The target is a DUF4158 domain-containing protein from Cyanophyceae, and the sequence used here may represent just one of its domains.

Target sequence: MASIERTAYPRFKRYYTQAQLQKTYTPTSTEIAFARDRTQGDSNFFNLMVLLKSFQRLGYFPKLEQISQDITNYLRDYLKLSEKINLGYDQSRTLYRHKKVIRAYFQVTAFDGGRGDGES

The binding site combines helical stretches around target residues 55–58 and 106–110 with the loops that follow them and a loop near the N-terminus. The binder is a 122-residue nanobody.

Starting sequence: QVQLQESGGGLVQAGGSLRLSCAASGRTFILTVMGWFRQAPGKEREFVAAVIWKVGNTYNADSVKGRFTISRDNAKNTVSLQMNSLKPEDTAVYYCAAAELNNFRRDSVDYWGQGTQVTVSS

Structure prediction before any mutation:
């Protein structure tokens, strides 16, 4: 599988070091503000943030069960959230909405050559 | 490490078409976005088009929408830019670009090609 060029795209690692998590998955203040502005409560905020950082690394939304606990544990600790806050969506409608707002966020911030915001 | 090599540049009349290609080699499995920037004389490098490697979604700068089409060949780790209805203002050096993260602004690109000249004459 890994030797076949036809499947050359990013995937989550099995294990992450702290340095790897810090380099790739640390939220910026802009990303935190975005997520807080679009959610109420710590559970929805956490869910959106995990999806945002996943989409940023992968360019696609993974299945929730594919997201490494190293990543979710790092984000929970960094964002100073309760240990009781865990990744998960009770309603598929909420998951769909979160994916929609994240796609719109990256379309505006990642590919608009005339805009300088969203970087940092 | 990833290397990018452009091809397909040249001289073409206004209204004409040209197809650029970019081959990626090396650790291509780390790339999330590939695409094209261009730089006209005296101007800064500007975004042209991009494709998300896994899902194939494409994005185009407003100035080229409807005229340029980016595509990916999964089997060959290449991206192509089909440029139709070319105008003199499309004259520039076109650079293949790739990024490890889903961010394709000029300062977020991780890998650049050497560039290929496109000249559109009247």
């Amino acid at each position: 599988m890994a030797s076949i060029e036809r499947t050359a795209y990013p995937r989550f690692k099995r294990y992450y070091t702290q340095a790897q998590l810090q380099k790739t998955y640390t939220p910026t203040s802009t990303e935190i503000a975005f997520a807080r502005d679009r959610t109420q409560g710590d559970s929805n905020f956490f869910n959106l943030m995990v999806l945002l950082k996943s989409f940023q690394r992968l360019g696609y939304f993974p299945k929730l069960e594919q997201i490494s606990q190293d990543i979710t544990n790092y984000l929970r600790d960094y964002l100073k959230l309760s240990e009781k806050i865990n990744l998960g969506y009770d309603q598929s409608r909420t998951l769909y909405r979160h994916k929609k707002v994240i796609r719109a966020y990256f379309q505006v911030t990642a590919f608009d050559g005339g805009r300088g915001d969203g970087e940092s | 490490q990833v290397q990018l090599q452009e091809s397909g540049g040249g001289l073409v009349q206004a209204g004409g078409s040209l197809r650029l290609s970019c081959a990626a080699s090396g650790r291509t499995f780390i790339l999330t976005v590939m695409g094209w920037f261009r730089q006209a004389p005296g101007k800064e490098r500007e975004f042209v088009a991009a494709v998300i490697w896994k899902v194939g979604n494409t994005y185009n700068a407003d100035s080229v929408k409807g005229r340029f089409t980016i595509s990916r060949d999964n089997a060959k780790n290449t991206v192509s830019l089909q440029m139709n209805s070319l105008k003199p203002e499309d004259t520039a050096v076109y650079y293949c670009a790739a990024a490890e993260l889903n961010n394709f602004r000029r300062d977020s690109v991780d890998y650049w090609g050497q560039g290929t000249q496109v000249t559109v004459s009247s």

Residues are numbered sequentially along each chain, without an antibody numbering scheme. All structures and outcomes are computed, and none has been measured. Each step makes replacements in the parent, the best binder design so far, and is compared with it.

## Step 1: Asp107Trp

Problem: If only variants with better predicted binding are kept, does Asp107Trp in CDR3 qualify?

Solution: It doesn't; predicted binding falls sharply. Binder Asp107 has no consistent contact with the target, and the tryptophan variant cannot be placed reliably, so the contacts do not explain the loss.

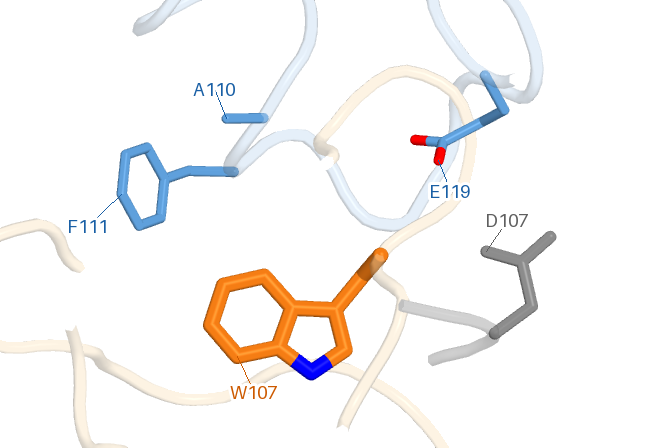
Asp107Trp is laid onto the parent's pose, with the old side chain gray, the new one orange, and target Ala110, Phe111 and Glu119 blue. These views use one predicted model apiece and draw its polar contacts as dashes; the discussion ignores those that don't recur across predictions.

## Step 2: Thr32Val

Problem: Does predicted binding go down after Thr32Val in CDR1?

Solution: Yes, a long way. Binder Thr32 hydrogen-bonds to the backbone and side chain of target Arg57 and rests against Leu58. Valine is similar in size but lacks the hydroxyl. Losing those bonds may be what hurts this parent, though the variant's binding position is uncertain.

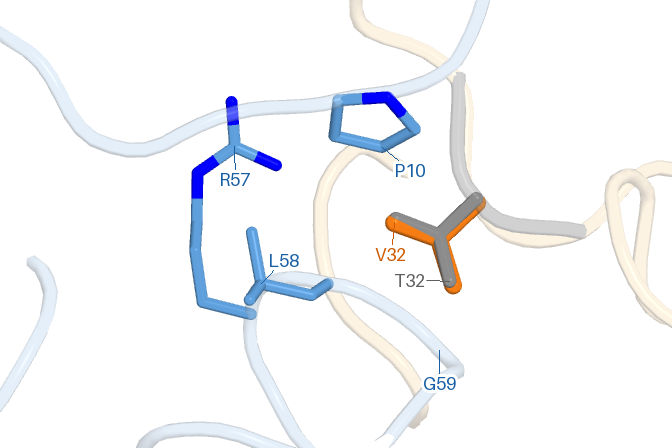
Thr32Val is shown with target Pro10, Arg57, Leu58 and Gly59.

## Step 3: Trp53Leu

Problem: Does Trp53Leu in CDR2 gain or lose predicted affinity?

Solution: It loses predicted affinity. Binder Trp53 hydrogen-bonds to the backbone of target Ala8 and lies against Tyr9. Leucine has neither the indole NH nor the broad ring, a plausible cause, although no dependable model of the variant complex emerges.

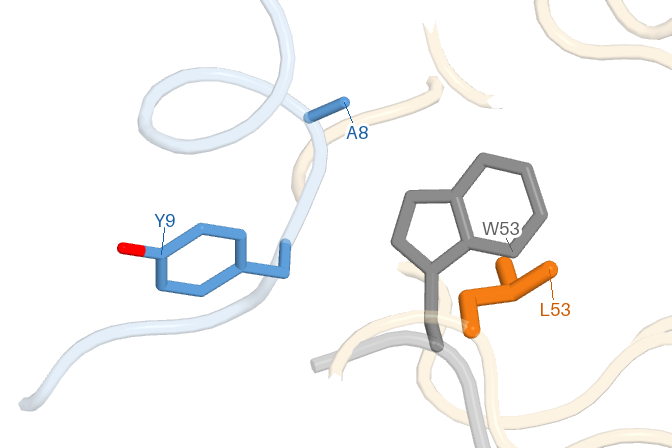
Trp53Leu is shown with target Ala8 and Tyr9.

## Step 4: Leu101Val

Problem: Is Leu101Val in CDR3 expected to increase affinity?

Solution: No; a large decrease is expected. Binder Leu101 nestles against target Gln56 and Arg57. The shorter, beta-branched valine may fail to reach them, but the variant is too poorly positioned to confirm this.

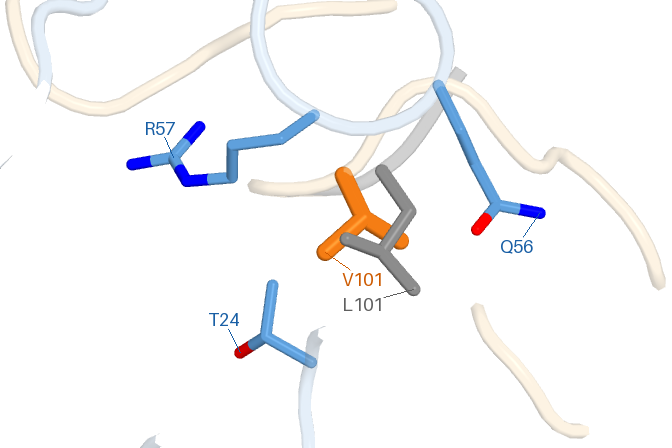
Leu101Val is shown with target Thr24, Gln56 and Arg57.

## Step 5: Arg105Tyr

Problem: Is Arg105Tyr in CDR3 neutral for predicted binding?

Solution: No, it is predicted to be highly detrimental. Binder Arg105 leans on target Thr109 and hydrogen-bonds to its backbone, while pairing backbone to backbone with Ala110. The variant has no trustworthy bound arrangement. A rigid, uncharged ring probably substitutes badly for a flexible, positive chain here.

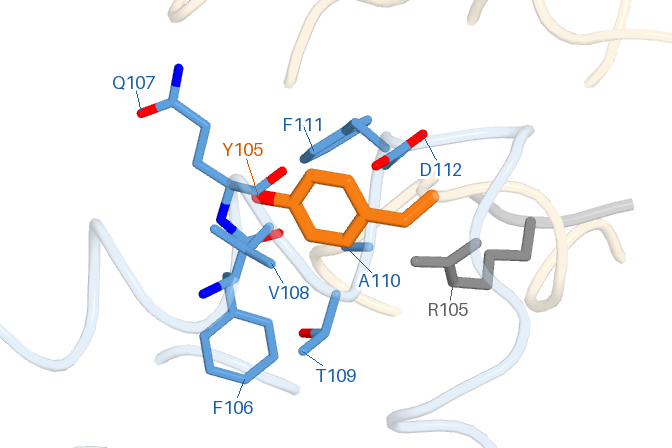
Arg105Tyr is laid onto the parent's pose, with target residues Phe106 through Asp112.

## Step 6: Arg105Lys

Problem: Does Arg105Lys make the modelled association less stable?

Solution: No, the modelled association becomes far more stable, and this variant becomes the parent. Binder Lys105 keeps the backbone bond to target Ala110, gives up Thr109, and settles against Ala110 and Asp112, forming a salt bridge with the aspartate.

Elsewhere, binder framework residue Phe47 shifts from target Phe111 to Gly113, and binder Thr58 and Asn60 gain backbone bonds to target Gly116 and Gly114, respectively. The shorter lysine may let this glycine-rich loop fit more closely, so the salt bridge need not be the whole explanation.

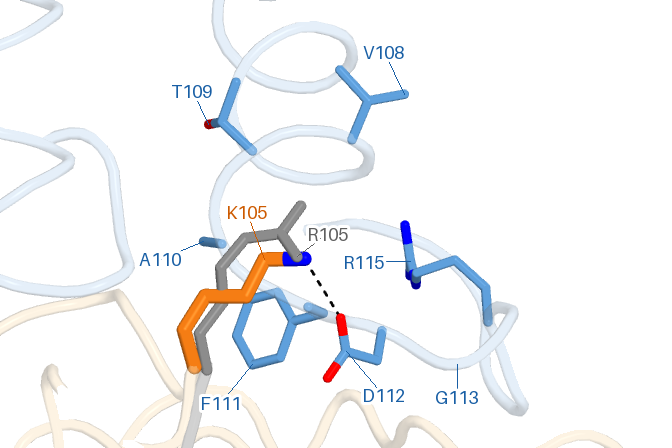
Arg105Lys is shown with target Val108 through Gly113, and Arg115.

## Step 7: Lys54Arg

Problem: Does Lys54Arg in CDR2 qualify as an improvement in predicted binding?

Solution: It doesn't; predicted binding goes down. Both side chains lie against target Tyr9 and Tyr60, so the contacts offer no clear reason. Keeping the positive charge is not enough.

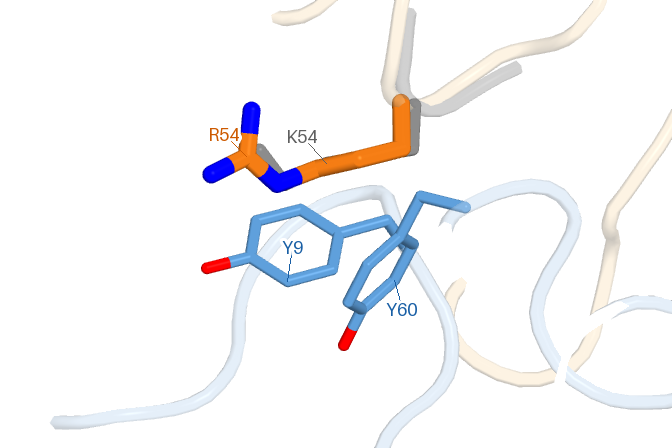
Lys54Arg is shown with target Tyr9 and Tyr60.

## Step 8: Phe29Asp

Problem: After Phe29Asp in CDR1, does predicted binding fall?

Solution: No, predicted binding rises instead, and Asp29 joins Lys105 in the parent. Binder Phe29 rests on target Ala8, whereas aspartate only grazes Ala8, Tyr9 and Pro10. A small polar residue may be comfortable at this edge, but no new bond accounts for the gain.

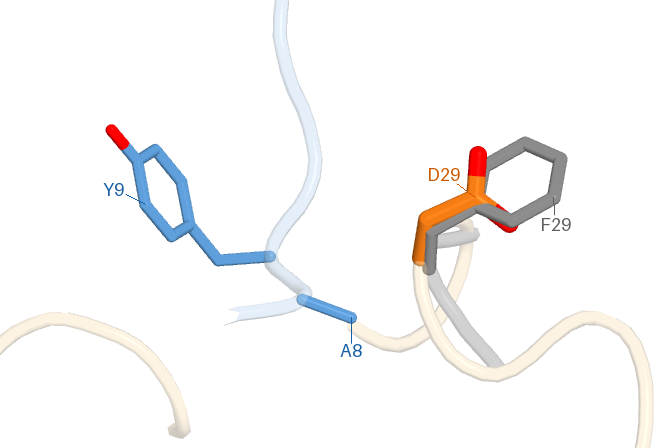
Phe29Asp is shown with target Ala8 and Tyr9.

## Step 9: Lys54Arg

Problem: With binder Asp29 in place, does Lys54Arg gain or lose predicted affinity?

Solution: It again loses predicted affinity. Arginine still meets target Tyr9 and Tyr60, as lysine does. The repeat suggests that lysine's slimmer tip suits these rings better than a broad guanidinium group.

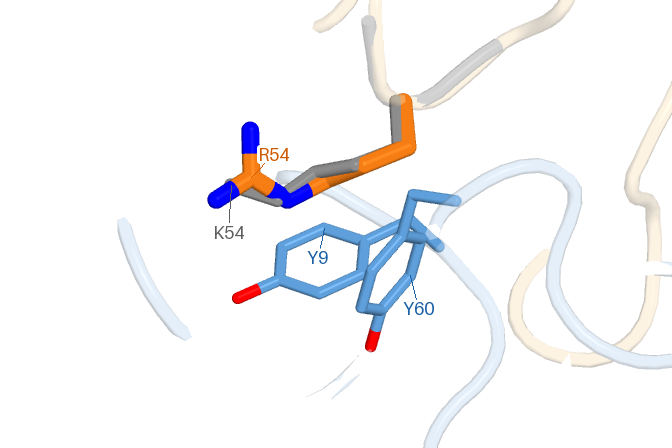
Lys54Arg appears beside target Tyr9 and Tyr60.

## Step 10: Lys54Arg+Glu100Leu

Problem: Is Lys54Arg+Glu100Leu, spanning CDR2 and CDR3, expected to increase affinity?

Solution: No; a decrease is expected. Binder Arg54 stays against target Tyr9 and Tyr60, and binder Leu100 retains glutamate's hydrogen bond to target Arg57, since it comes from the binder's backbone. Binder Thr58 also gains a bond to the backbone of target Asp117. Lys54Arg is unfavorable alone and could explain the decline; the separate effect of Glu100Leu is unknown.

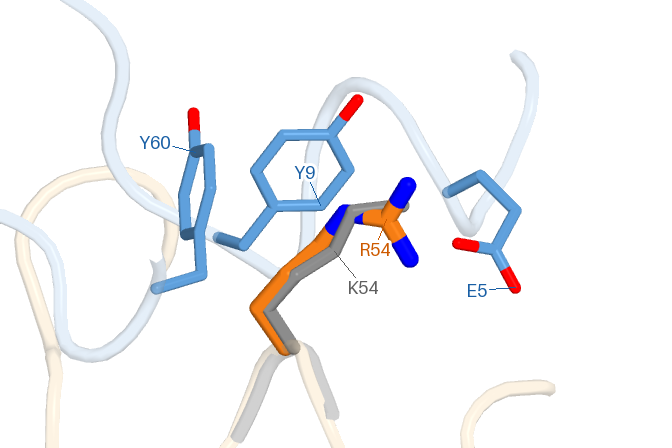
Lys54Arg is shown with target Glu5, Tyr9 and Tyr60.

## Step 11: Ile52Met

Problem: Is Ile52Met in CDR2 neutral as far as predicted binding goes?

Solution: No, a large loss is predicted. Binder Ile52 sits against target Gly59 and Phe111; methionine keeps Gly59 but trades Phe111 for Phe55. Binder Trp53 picks up target Thr7, yet binder Thr32 loses its bonds to target Arg57, and binder Asn102 leaves target Phe106. The longer, unbranched chain seems to disturb the fit well beyond its own position.

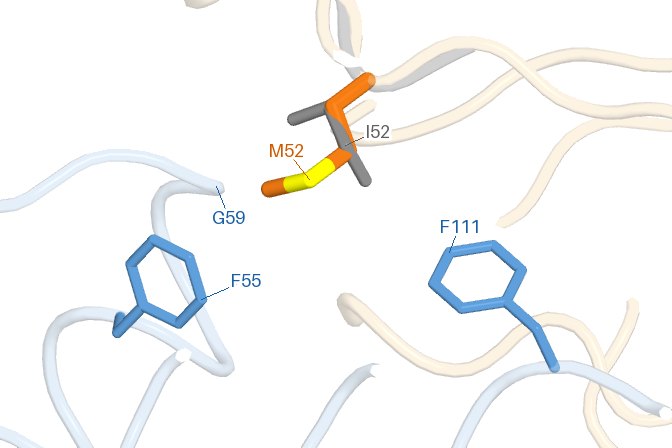
Ile52Met is shown with target Phe55, Gly59 and Phe111.

## Step 12: Asn102Leu+Asn103Arg

Problem: Does Asn102Leu+Asn103Arg in CDR3 destabilize the modelled association?

Solution: No, the modelled association becomes more stable, and both replacements enter the parent. Binder Asn102 touches target Gln56, Gly59 and Phe106. Leucine keeps the backbone bond to Gln56 and fits against Phe55, Gln56, Phe106 and Ala110, a largely nonpolar patch.

Binder Asn103 rests on target Ala110, whereas arginine merely brushes Gln56 and Ala110. Binder Lys105 also loses its salt bridge to target Asp112. Better hydrophobic packing is a plausible source of the gain, but neither replacement is tested alone.

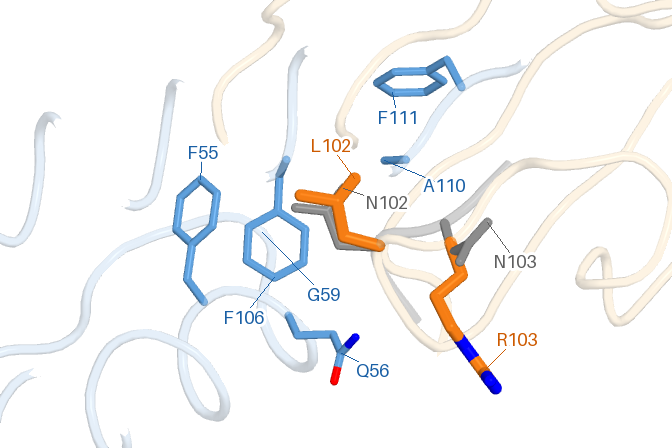
Asn102Leu+Asn103Arg is shown with target Phe55, Gln56, Gly59, Phe106, Ala110 and Phe111.

## Step 13: Thr32Val+Lys105Arg

Problem: If a predicted gain is required, does Thr32Val+Lys105Arg qualify?

Solution: It doesn't; predicted binding is about flat, and the parent stays. Binder Val32 exchanges threonine's bonds to target Arg57 for contact with Leu58. Binder Lys105 bonds to the backbone of target Thr109 and lies along Ala110, Phe111 and Asp112. Arginine keeps that bond and the Phe111 contact, adding a bond to the Phe111 backbone and a salt bridge to Asp112. These gains may offset the missing hydroxyl, or this parent may depend less on Thr32 than the starting design does.

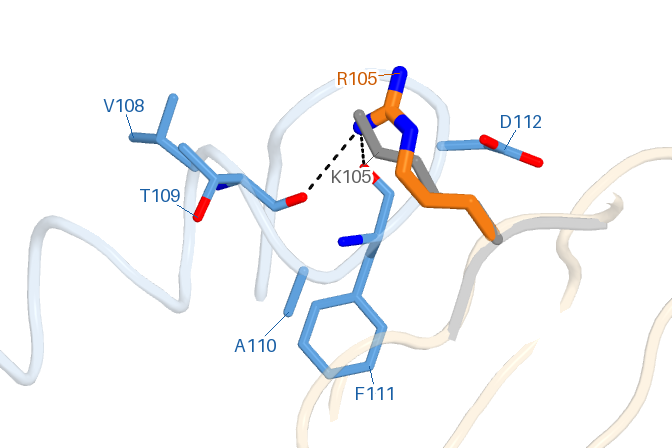
Lys105Arg is shown with target Val108 through Asp112.

## Step 14: Arg103Tyr

Problem: Does predicted binding drop after Arg103Tyr in CDR3?

Solution: Yes, a drop is predicted. Where binder Arg103 hardly meets the target, tyrosine hydrogen-bonds to target Glu31 and Gln56 and presses against Gln56 and Phe106. However, binder Leu102 loses contact with target Ala110. The ring may unsettle its neighbor, costing more than its added contacts provide.

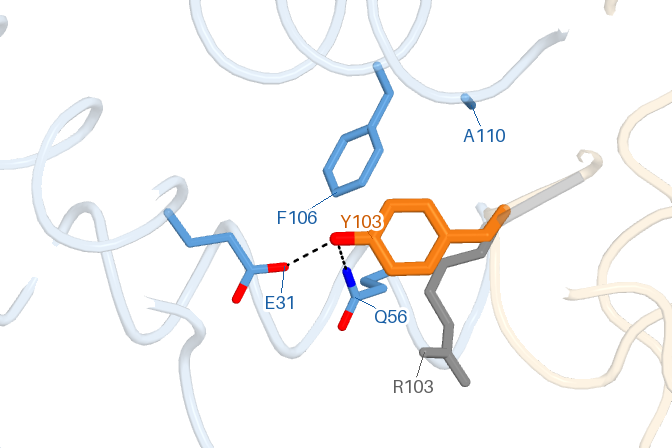
Arg103Tyr is shown with target Glu31, Gln56, Phe106 and Ala110.

## Step 15: Asp29Phe+Lys105Arg

Problem: Does Asp29Phe+Lys105Arg gain or lose predicted affinity?

Solution: Neither; predicted affinity is roughly unchanged, so the parent is retained. Either residue at binder position 29 only skims target Ala8, Tyr9 and Pro10. Binder Arg105 gives up lysine's packing against target Ala110 and Phe111, keeps the Thr109 bond, and adds a bond to the Val108 backbone and a salt bridge to Asp112. Undoing two earlier gains at no clear cost suggests that their value depends on the surrounding sequence.

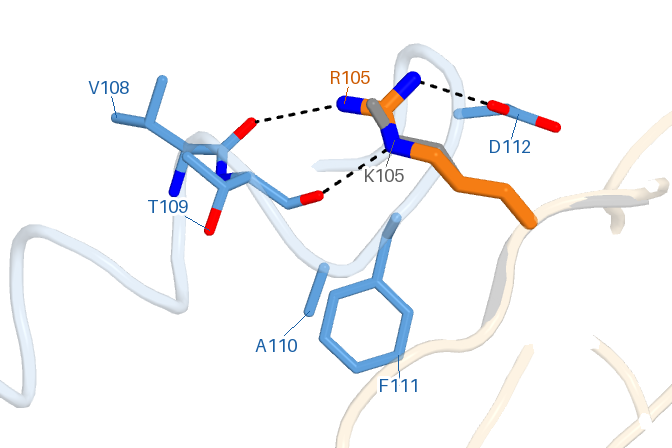
Lys105Arg appears with target Val108, Thr109, Ala110, Phe111 and Asp112.

## The resulting design

The best design comes from step 12 and carries Phe29Asp+Asn102Leu+Asn103Arg+Arg105Lys. It is predicted to bind far better than the starting design, and its interface is modelled with confidence.

Final sequence: QVQLQESGGGLVQAGGSLRLSCAASGRTDILTVMGWFRQAPGKEREFVAAVIWKVGNTYNADSVKGRFTISRDNAKNTVSLQMNSLKPEDTAVYYCAAAELLRFKRDSVDYWGQGTQVTVSS

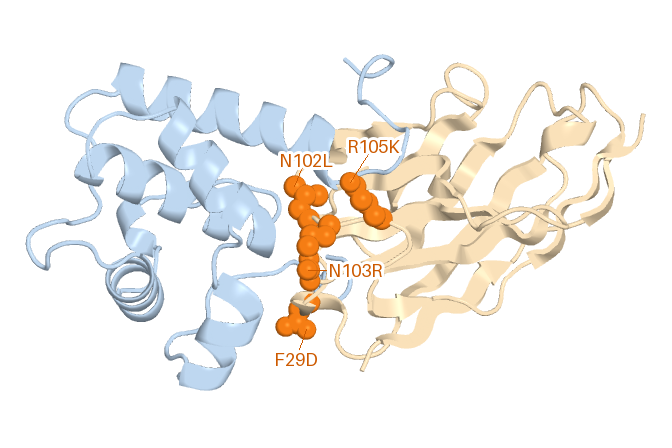
The final complex shows the target in pale blue, the binder in pale orange, and side chains that differ from the start as orange spheres.

## What this target wants

The predictions favor a hydrophobic surround for target Phe111, supplied by binder Val33, Phe47, Ala50, Tyr59 and Phe104. In CDR3 they favor Leu101 against target Gln56 and Arg57, and Leu102, paired with a lightly engaged Arg103, against target Phe55, Phe106 and Ala110. Backbone bonds from binder positions 100, 102 and 104 secure this loop.

Around that core, they favor a hydroxyl at binder position 32 for target Arg57, branched isoleucine at 52 against target Gly59, tryptophan at 53 for the target Ala8 backbone, and lysine at 54 against target Tyr9 and Tyr60. Binder position 105 suits a flexible, positive chain near target Asp112, although the advantages of Lys105 and peripheral Asp29 appear to depend on context.

The predictions argue against Leu53, Val101, Met52, Arg54, and the aromatic residues Tyr103, Tyr105 and Trp107 in the binder. Val32 is risky, being tolerated only in a later combination.